# Fitting a minibinder to a YgjP-like metallopeptidase domain

The starting design is an 82-residue helical minibinder that lies across strands and helices of its target, a YgjP-like metallopeptidase domain-containing protein from Acholeplasma.

Target sequence: MIEQYTKNNQTIQYKIVFKTIKHVYFRKKDDYFLISANRRMNKKQVLSILDSHFHKLVSFQTKKRRQTTEKFQLWGTKLSEAEFFDGLENTQKNYEKILIDKTVSQIEIFESQLINDLSKLNLTLKSTKVKLLKSKFGSCQIVRKEITINAFLAKLDPIYLYYVLLHEYCHLIEANHSSAFYKLLDVLMETHKVVQKDLRKYVITF

Starting binder: MRFPNFDLDDFFDEFNDDALQFFDREFDRYYRLNRSSVRSREEFERLFRDFLEDFFGDAIQFDDDDEFSFFFMVEDFWRYFR

The binder's helix 4 sets Phe68 and Phe72 into a largely hydrophobic patch around target Phe26, Leu57 and Phe60. Helices 1 and 2 present acidic side chains to target Lys22, Arg27 and Lys29.

All structures and effects described here come from computation, not from experiment. Each round makes substitutions in the reference, the best binder so far, and is judged against it.

## Helix 4 and the amino terminus

What does Ser69→Val do, where the helix 4 serine only grazes target Phe26?

Prediction: Affinity increases, and Val69 is kept. It lightly touches target Phe26 and Arg27, while binder Asp7 gains a salt bridge to target Arg200. A small nonpolar group may suit the edge of the hydrophobic patch.

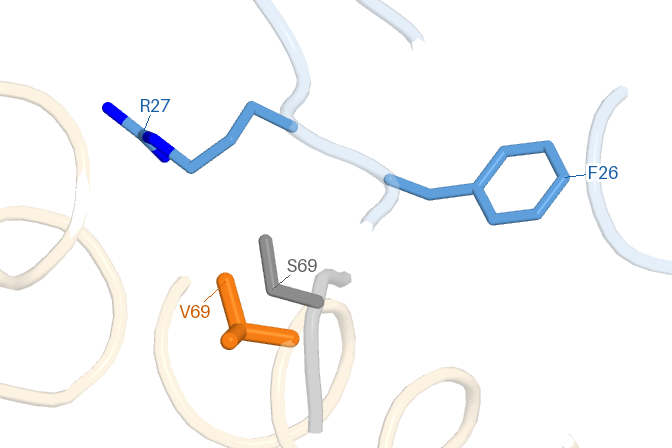
Ser69→Val beside target Phe26 and Arg27, with the old side chain gray, the new one orange and target residues blue. The close-ups each come from a single predicted structure, whose polar contacts are dashed; the text goes by what most predictions agree on, which may be fewer bonds.

How about Asn5→Glu + Glu67→Asn + Tyr80→Ala? Asn5 brushes target His177 and Arg200, Glu67 brushes target Phe60, and Tyr80 rests on target Lys22 and His23.

Prediction: Affinity decreases, and the variant cannot be placed reliably. Losing the tyrosine ring is a plausible cause, but the three effects cannot be separated.

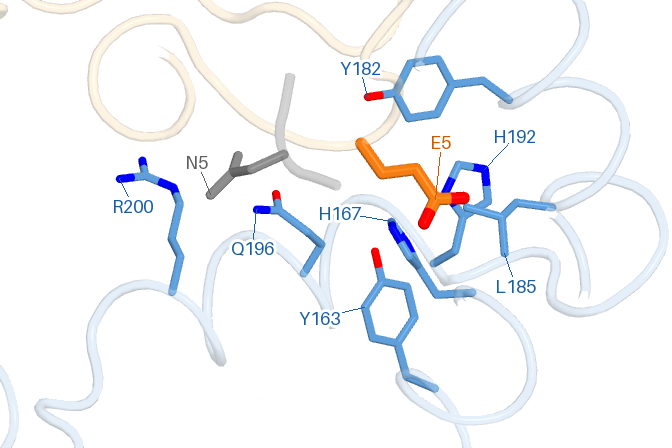
Asn5→Glu overlaid on the reference pose, near target Tyr182, Gln196 and Arg200.

Does Met1→Gly + Glu53→Lys matter? Met1 skims target Lys136, Gly138 and Ser139, while Glu53 in helix 3 has no lasting partner on the target.

Prediction: Affinity holds about steady, so the reference stays. The binder shifts, but neither new residue engages the target, and little seems to depend on either.

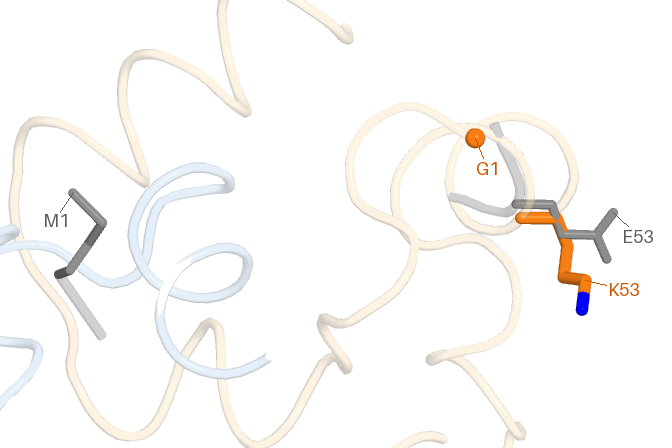
Met1→Gly + Glu53→Lys, with no target residue near enough to draw.

## Helices 1 to 3 and the target's strands

What follows from Phe12→Leu + Ala59→Ser? Phe12 in helix 1 lies against target Tyr25 and Arg27, and the loop residue Ala59 makes no consistent contact.

Prediction: This pair increases affinity and is carried forward. Leu12 keeps both partners, Ser59 grazes target Lys193, and a shift brings binder Asp17 against target Thr20. A ring appears unnecessary at position 12, though either substitution could supply the gain.

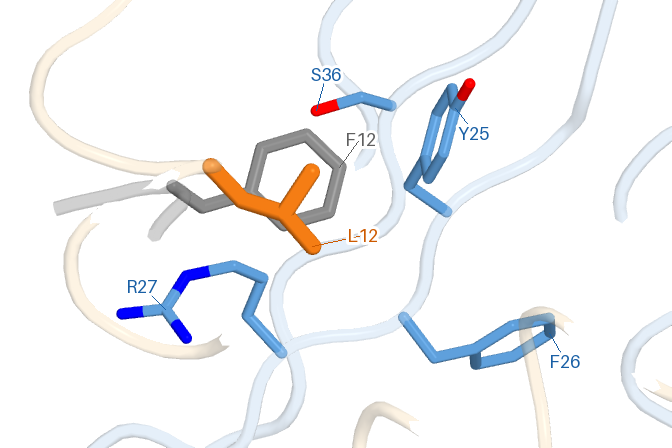
Phe12→Leu among target Tyr25, Phe26, Arg27 and Ser36.

What happens with Asp24→Gln? This helix 2 aspartate forms a salt bridge with target Lys22 and a hydrogen bond with target His23.

Prediction: Affinity decreases, and Asp24 stays. Glutamine hydrogen-bonds to target Tyr25 and the backbone of Lys22 and His23, but the salt bridge is gone. Binder Asp17 also trades target Thr20 for Lys19. The new bonds probably cannot repay the loss of charge beside a lysine.

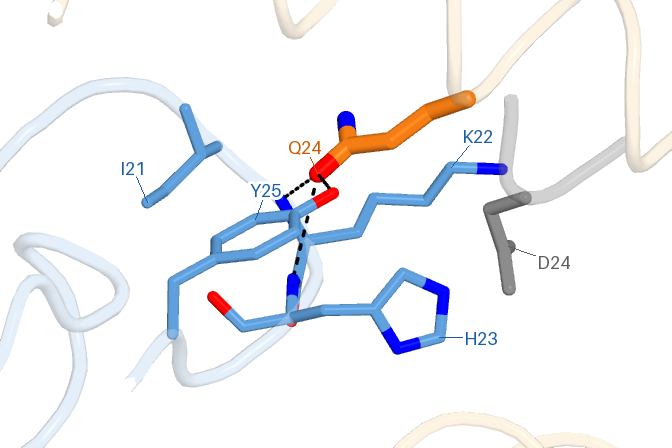
Asp24→Gln beside target Ile21, Lys22, His23 and Tyr25.

Is the target sensitive to Arg46→Glu, at a helix 3 position it does not regularly touch?

Prediction: Affinity is essentially unchanged, and the substitution is dropped. Glu46 also stays clear of the target, which likely explains why reversing the charge matters so little.

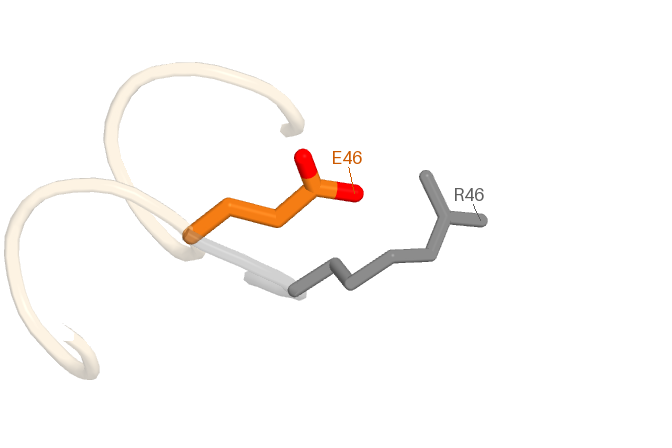
Arg46→Glu, with no target residue within drawing range.

What of Asp7→Ser + Asp24→Glu, which replaces the aspartates paired with target Arg200 and Lys22, respectively?

Prediction: Affinity increases, and both enter the reference. Ser7 merely brushes target Arg200. Glu24 lies along target Ile21, Lys22 and His23, making the same hydrogen bonds as glutamine did. It forms no clear salt bridge, yet combining that reach with a negative charge may suit this basic region. Ser7's share is unknown.

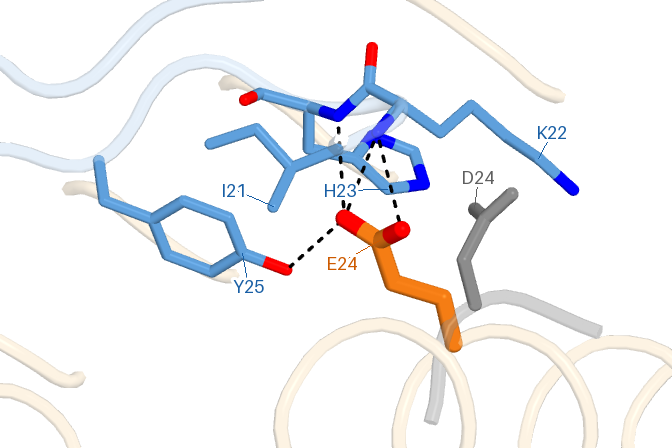
Asp24→Glu beside target Ile21, Lys22, His23 and Tyr25.

## The rim of the interface

Where does Asp10→Gln + Arg79→His lead? Asp10 lightly touches target Arg200, and Arg79 lightly touches target Val24 and Ile49.

Prediction: Affinity stays level, and neither is kept. Gln10 hydrogen-bonds to target Gln196 while His79 loses touch, perhaps an even trade of peripheral contacts.

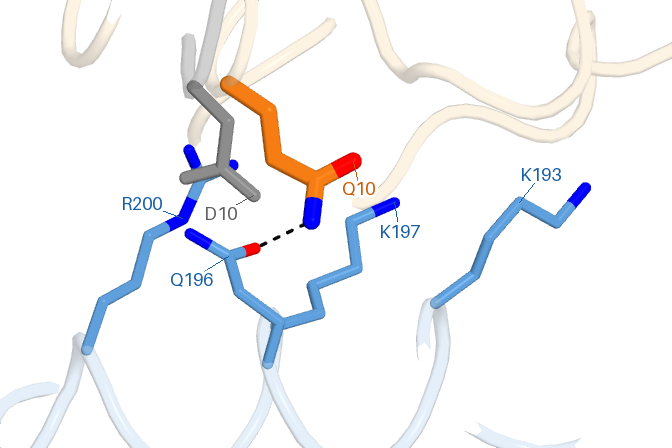
Asp10→Gln near target Lys193, Gln196, Lys197 and Arg200.

And Phe3→Tyr + Gln61→Glu, at two loop positions with no stable hold on the target?

Prediction: No appreciable change in affinity results, so the reference stands. Tyr3 settles against target Glu190 and Lys193, while Glu61 remains free. Packing against such flexible, charged side chains may be worth little.

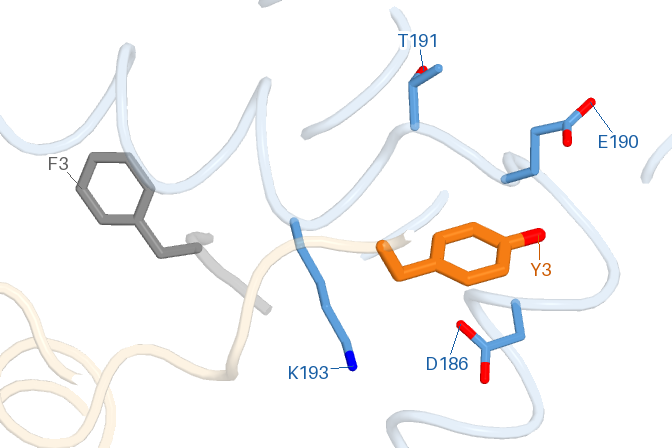
Phe3→Tyr near target Asp186, Glu190, Thr191 and Lys193.

## Around the hydrophobic patch

How does Leu12→Met + Val69→Asp + Glu75→Gln fare? Leu12 contacts target Tyr25 and Arg27, Val69 grazes target Phe26, and Glu75 leans on target His53.

Prediction: Affinity decreases, and all three are discarded. Each keeps its partners, but the binder moves and its Asp13 no longer packs against target Arg27. Asp69 may be costly because it puts a charge beside target Phe26, which would fit valine's earlier advantage, though it is not tested alone.

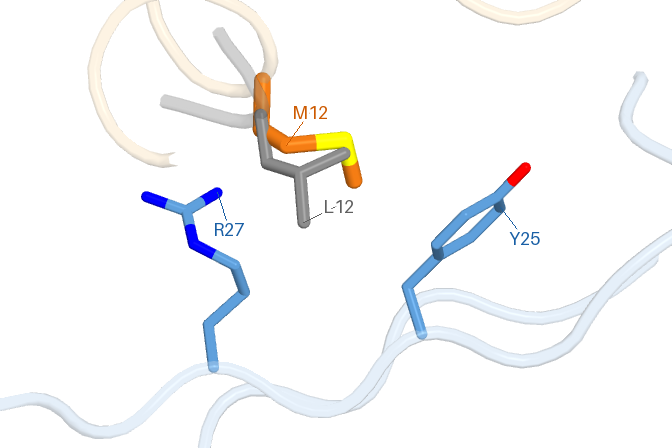
Leu12→Met against target Tyr25 and Arg27.

What comes of Glu43→Asp + Glu53→Arg + Asp76→Glu? The first two sit in helix 3, off the interface, while Asp76 hydrogen-bonds to target His23 and the backbone of Val24.

Prediction: The trio increases affinity and is adopted. Glu76 now packs against target Val24 and Phe26 and hydrogen-bonds to target His53. Its extra methylene plausibly provides the reach, although Asp43 and Arg53 could contribute without touching the target.

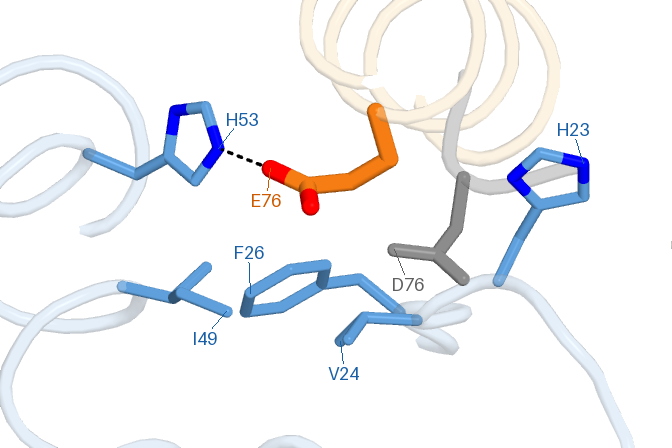
Asp76→Glu among target His23, Val24, Phe26, Ile49 and His53.

## The basic strands and the binder's loops

What does Asn5→Asp + Asp13→Glu + Ser37→Arg bring? Only Asp13 has a steady partner here, target Arg27, with which it forms a salt bridge.

Prediction: Affinity is about the same, and the set is left behind. Glu13 bridges to both target Arg27 and Lys29, Asp5 makes a backbone hydrogen bond to target Tyr182, and Arg37 finds no partner. Exposed salt bridges often yield little, since water solvates the separate charges well.

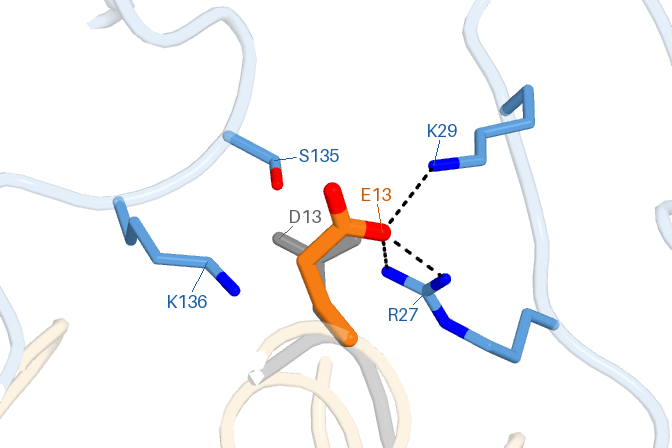
Asp13→Glu near target Arg27, Lys29, Ser135 and Lys136.

What about Asp13→Glu + Leu20→Ile + Gln61→Val + Asp63→Gly? Asp13 pairs with target Arg27, Leu20 rests on target Ile21, and the two loop residues lack regular contacts.

Prediction: Here affinity increases, and all four are retained. Glu13 again reaches target Lys29, Ile20 adds target Tyr25, and Val61 and Gly63 remain unengaged. Binder Asp17 gains a salt bridge to target Lys19 as binder Asp28 loses its bridge to Lys22. Since Glu13 brought no net gain in the previous round, Ile20's packing or the altered loop may matter more.

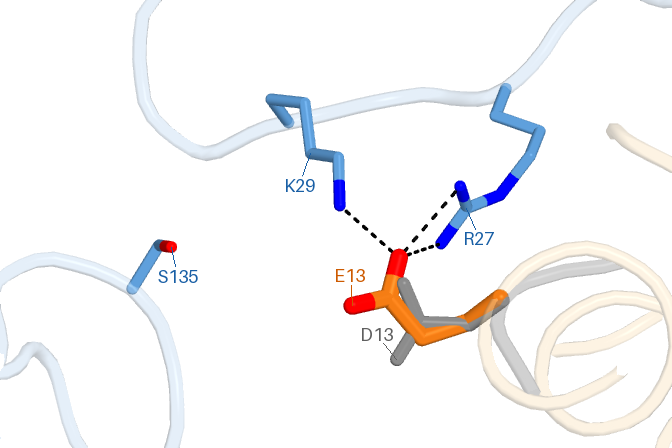
Asp13→Glu near target Arg27, Lys29 and Ser135.

Does Ile60→Leu register, at a loop position with no persistent target contact?

Prediction: Affinity hardly moves, and Ile60 stays. Leu60 is equally unengaged, and a similar hydrophobic side chain presumably serves the same role.

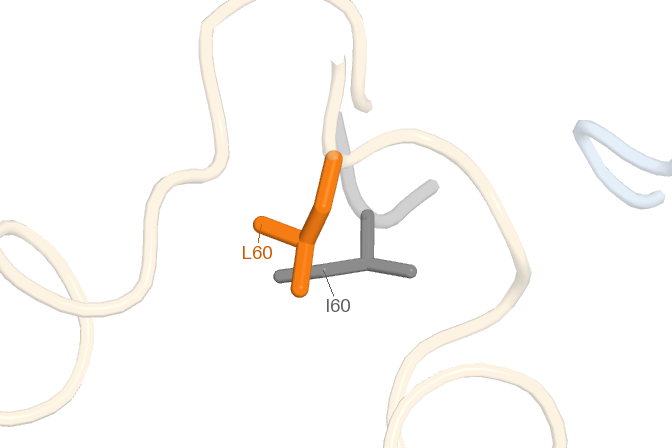
Ile60→Leu, with no target residue close enough to show.

What is the effect of Tyr30→Phe + Phe62→Met, when neither the helix 2 tyrosine nor the loop phenylalanine holds on to the target?

Prediction: Affinity decreases sharply, and the pair is rejected. Neither new residue engages the target, but the binder shifts, and its Glu76 leaves target Phe26 and His53 for His23. Altered packing within the binder may be responsible.

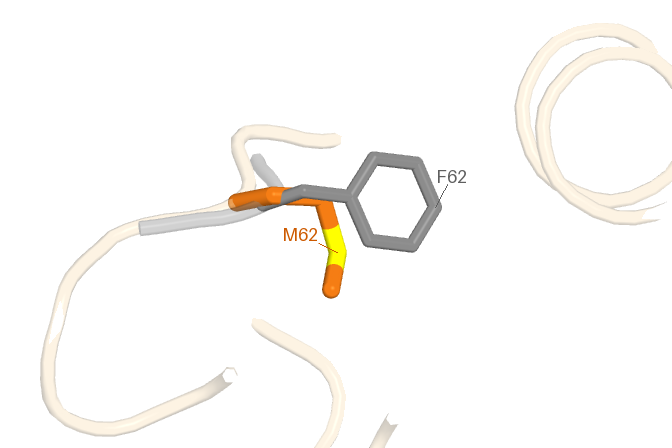
Phe62→Met, with no target residue in drawing range.

What does Phe62→Met do alone at that same unengaged position?

Prediction: Affinity remains comparable, so Phe62 stays. Met62 makes no firm contact, and binder Arg79 moves from target Ile49 to Ser52. The preceding loss therefore seems to come from removing Tyr30's hydroxyl, alone or in combination with Met62.

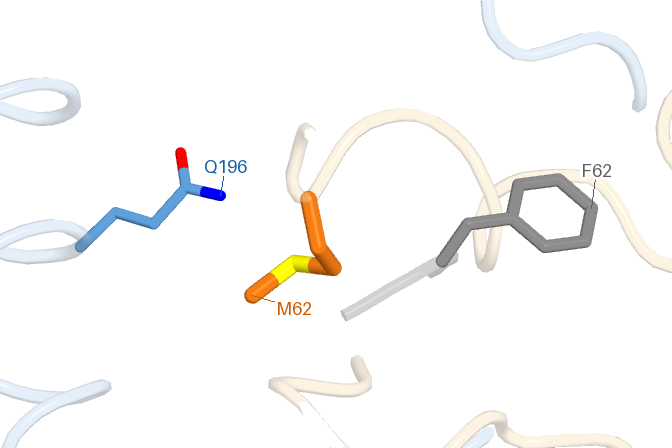
Phe62→Met near target Gln196.

How does the binder respond to Glu13→His + Glu24→Met + Glu67→Met? Glu13 bridges to target Arg27 and Lys29, Glu24 hydrogen-bonds to target Lys22, His23 and Tyr25, and Glu67 lies against target Phe60.

Prediction: Affinity decreases steeply, with no dependable binding pose, and the reference is unchanged. Removing three negative charges from a binder facing a basic surface is a likely cause, though no single substitution can be blamed.

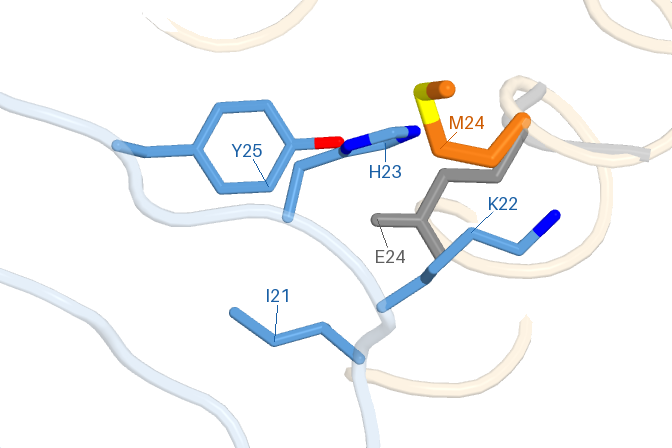
Glu24→Met overlaid on the reference pose, beside target Ile21, Lys22, His23 and Tyr25.

## What this target wants

The best design is the reference established by Asp13→Glu + Leu20→Ile + Gln61→Val + Asp63→Gly. Its predicted affinity is far above that of the start, and its interface is modelled with confidence.

Final binder: MRFPNFSLDDFLEEFNDDAIQFFEREFDRYYRLNRSSVRSREDFERLFRDFLRDFFGDSIVFGDDDEFVFFFMVEEFWRYFR

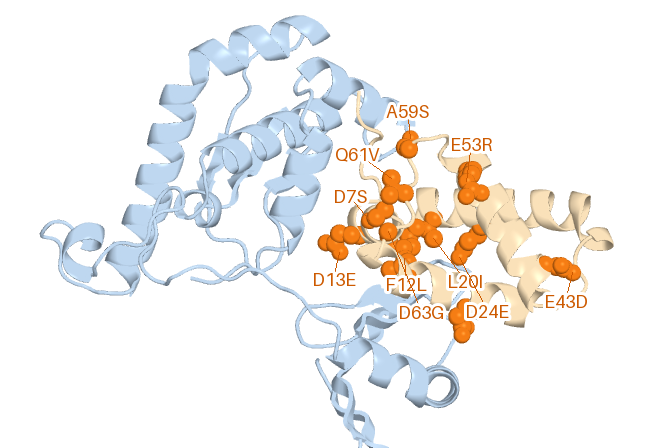
The final complex, with the target pale blue, the binder pale orange and side chains that differ from the start as orange spheres.

The predictions favor an aromatic face on helix 4. Binder Phe68 and Phe72 cover target Phe26, Leu57 and Phe60, while binder Phe77 and Tyr80 lie against target His23. The three phenylalanines are never varied, so their importance is inferred from contacts. Nearby, the favored binder has a small nonpolar Val69, aliphatic Leu12 and Ile20 against target Tyr25, and Glu76 reaching target His53.

Along the basic strands, the predictions favor acids: binder Asp9 and Glu13 at target Arg27, Asp17 at target Lys19, and Glu24 beside target Lys22 and His23.

They disfavor glutamine at binder position 24 and stripping several interface acids at once. Combinations containing Asp69, Ala80 or Phe30 also lower predicted affinity, so these deserve caution, even though position 30 makes no steady contact with the target.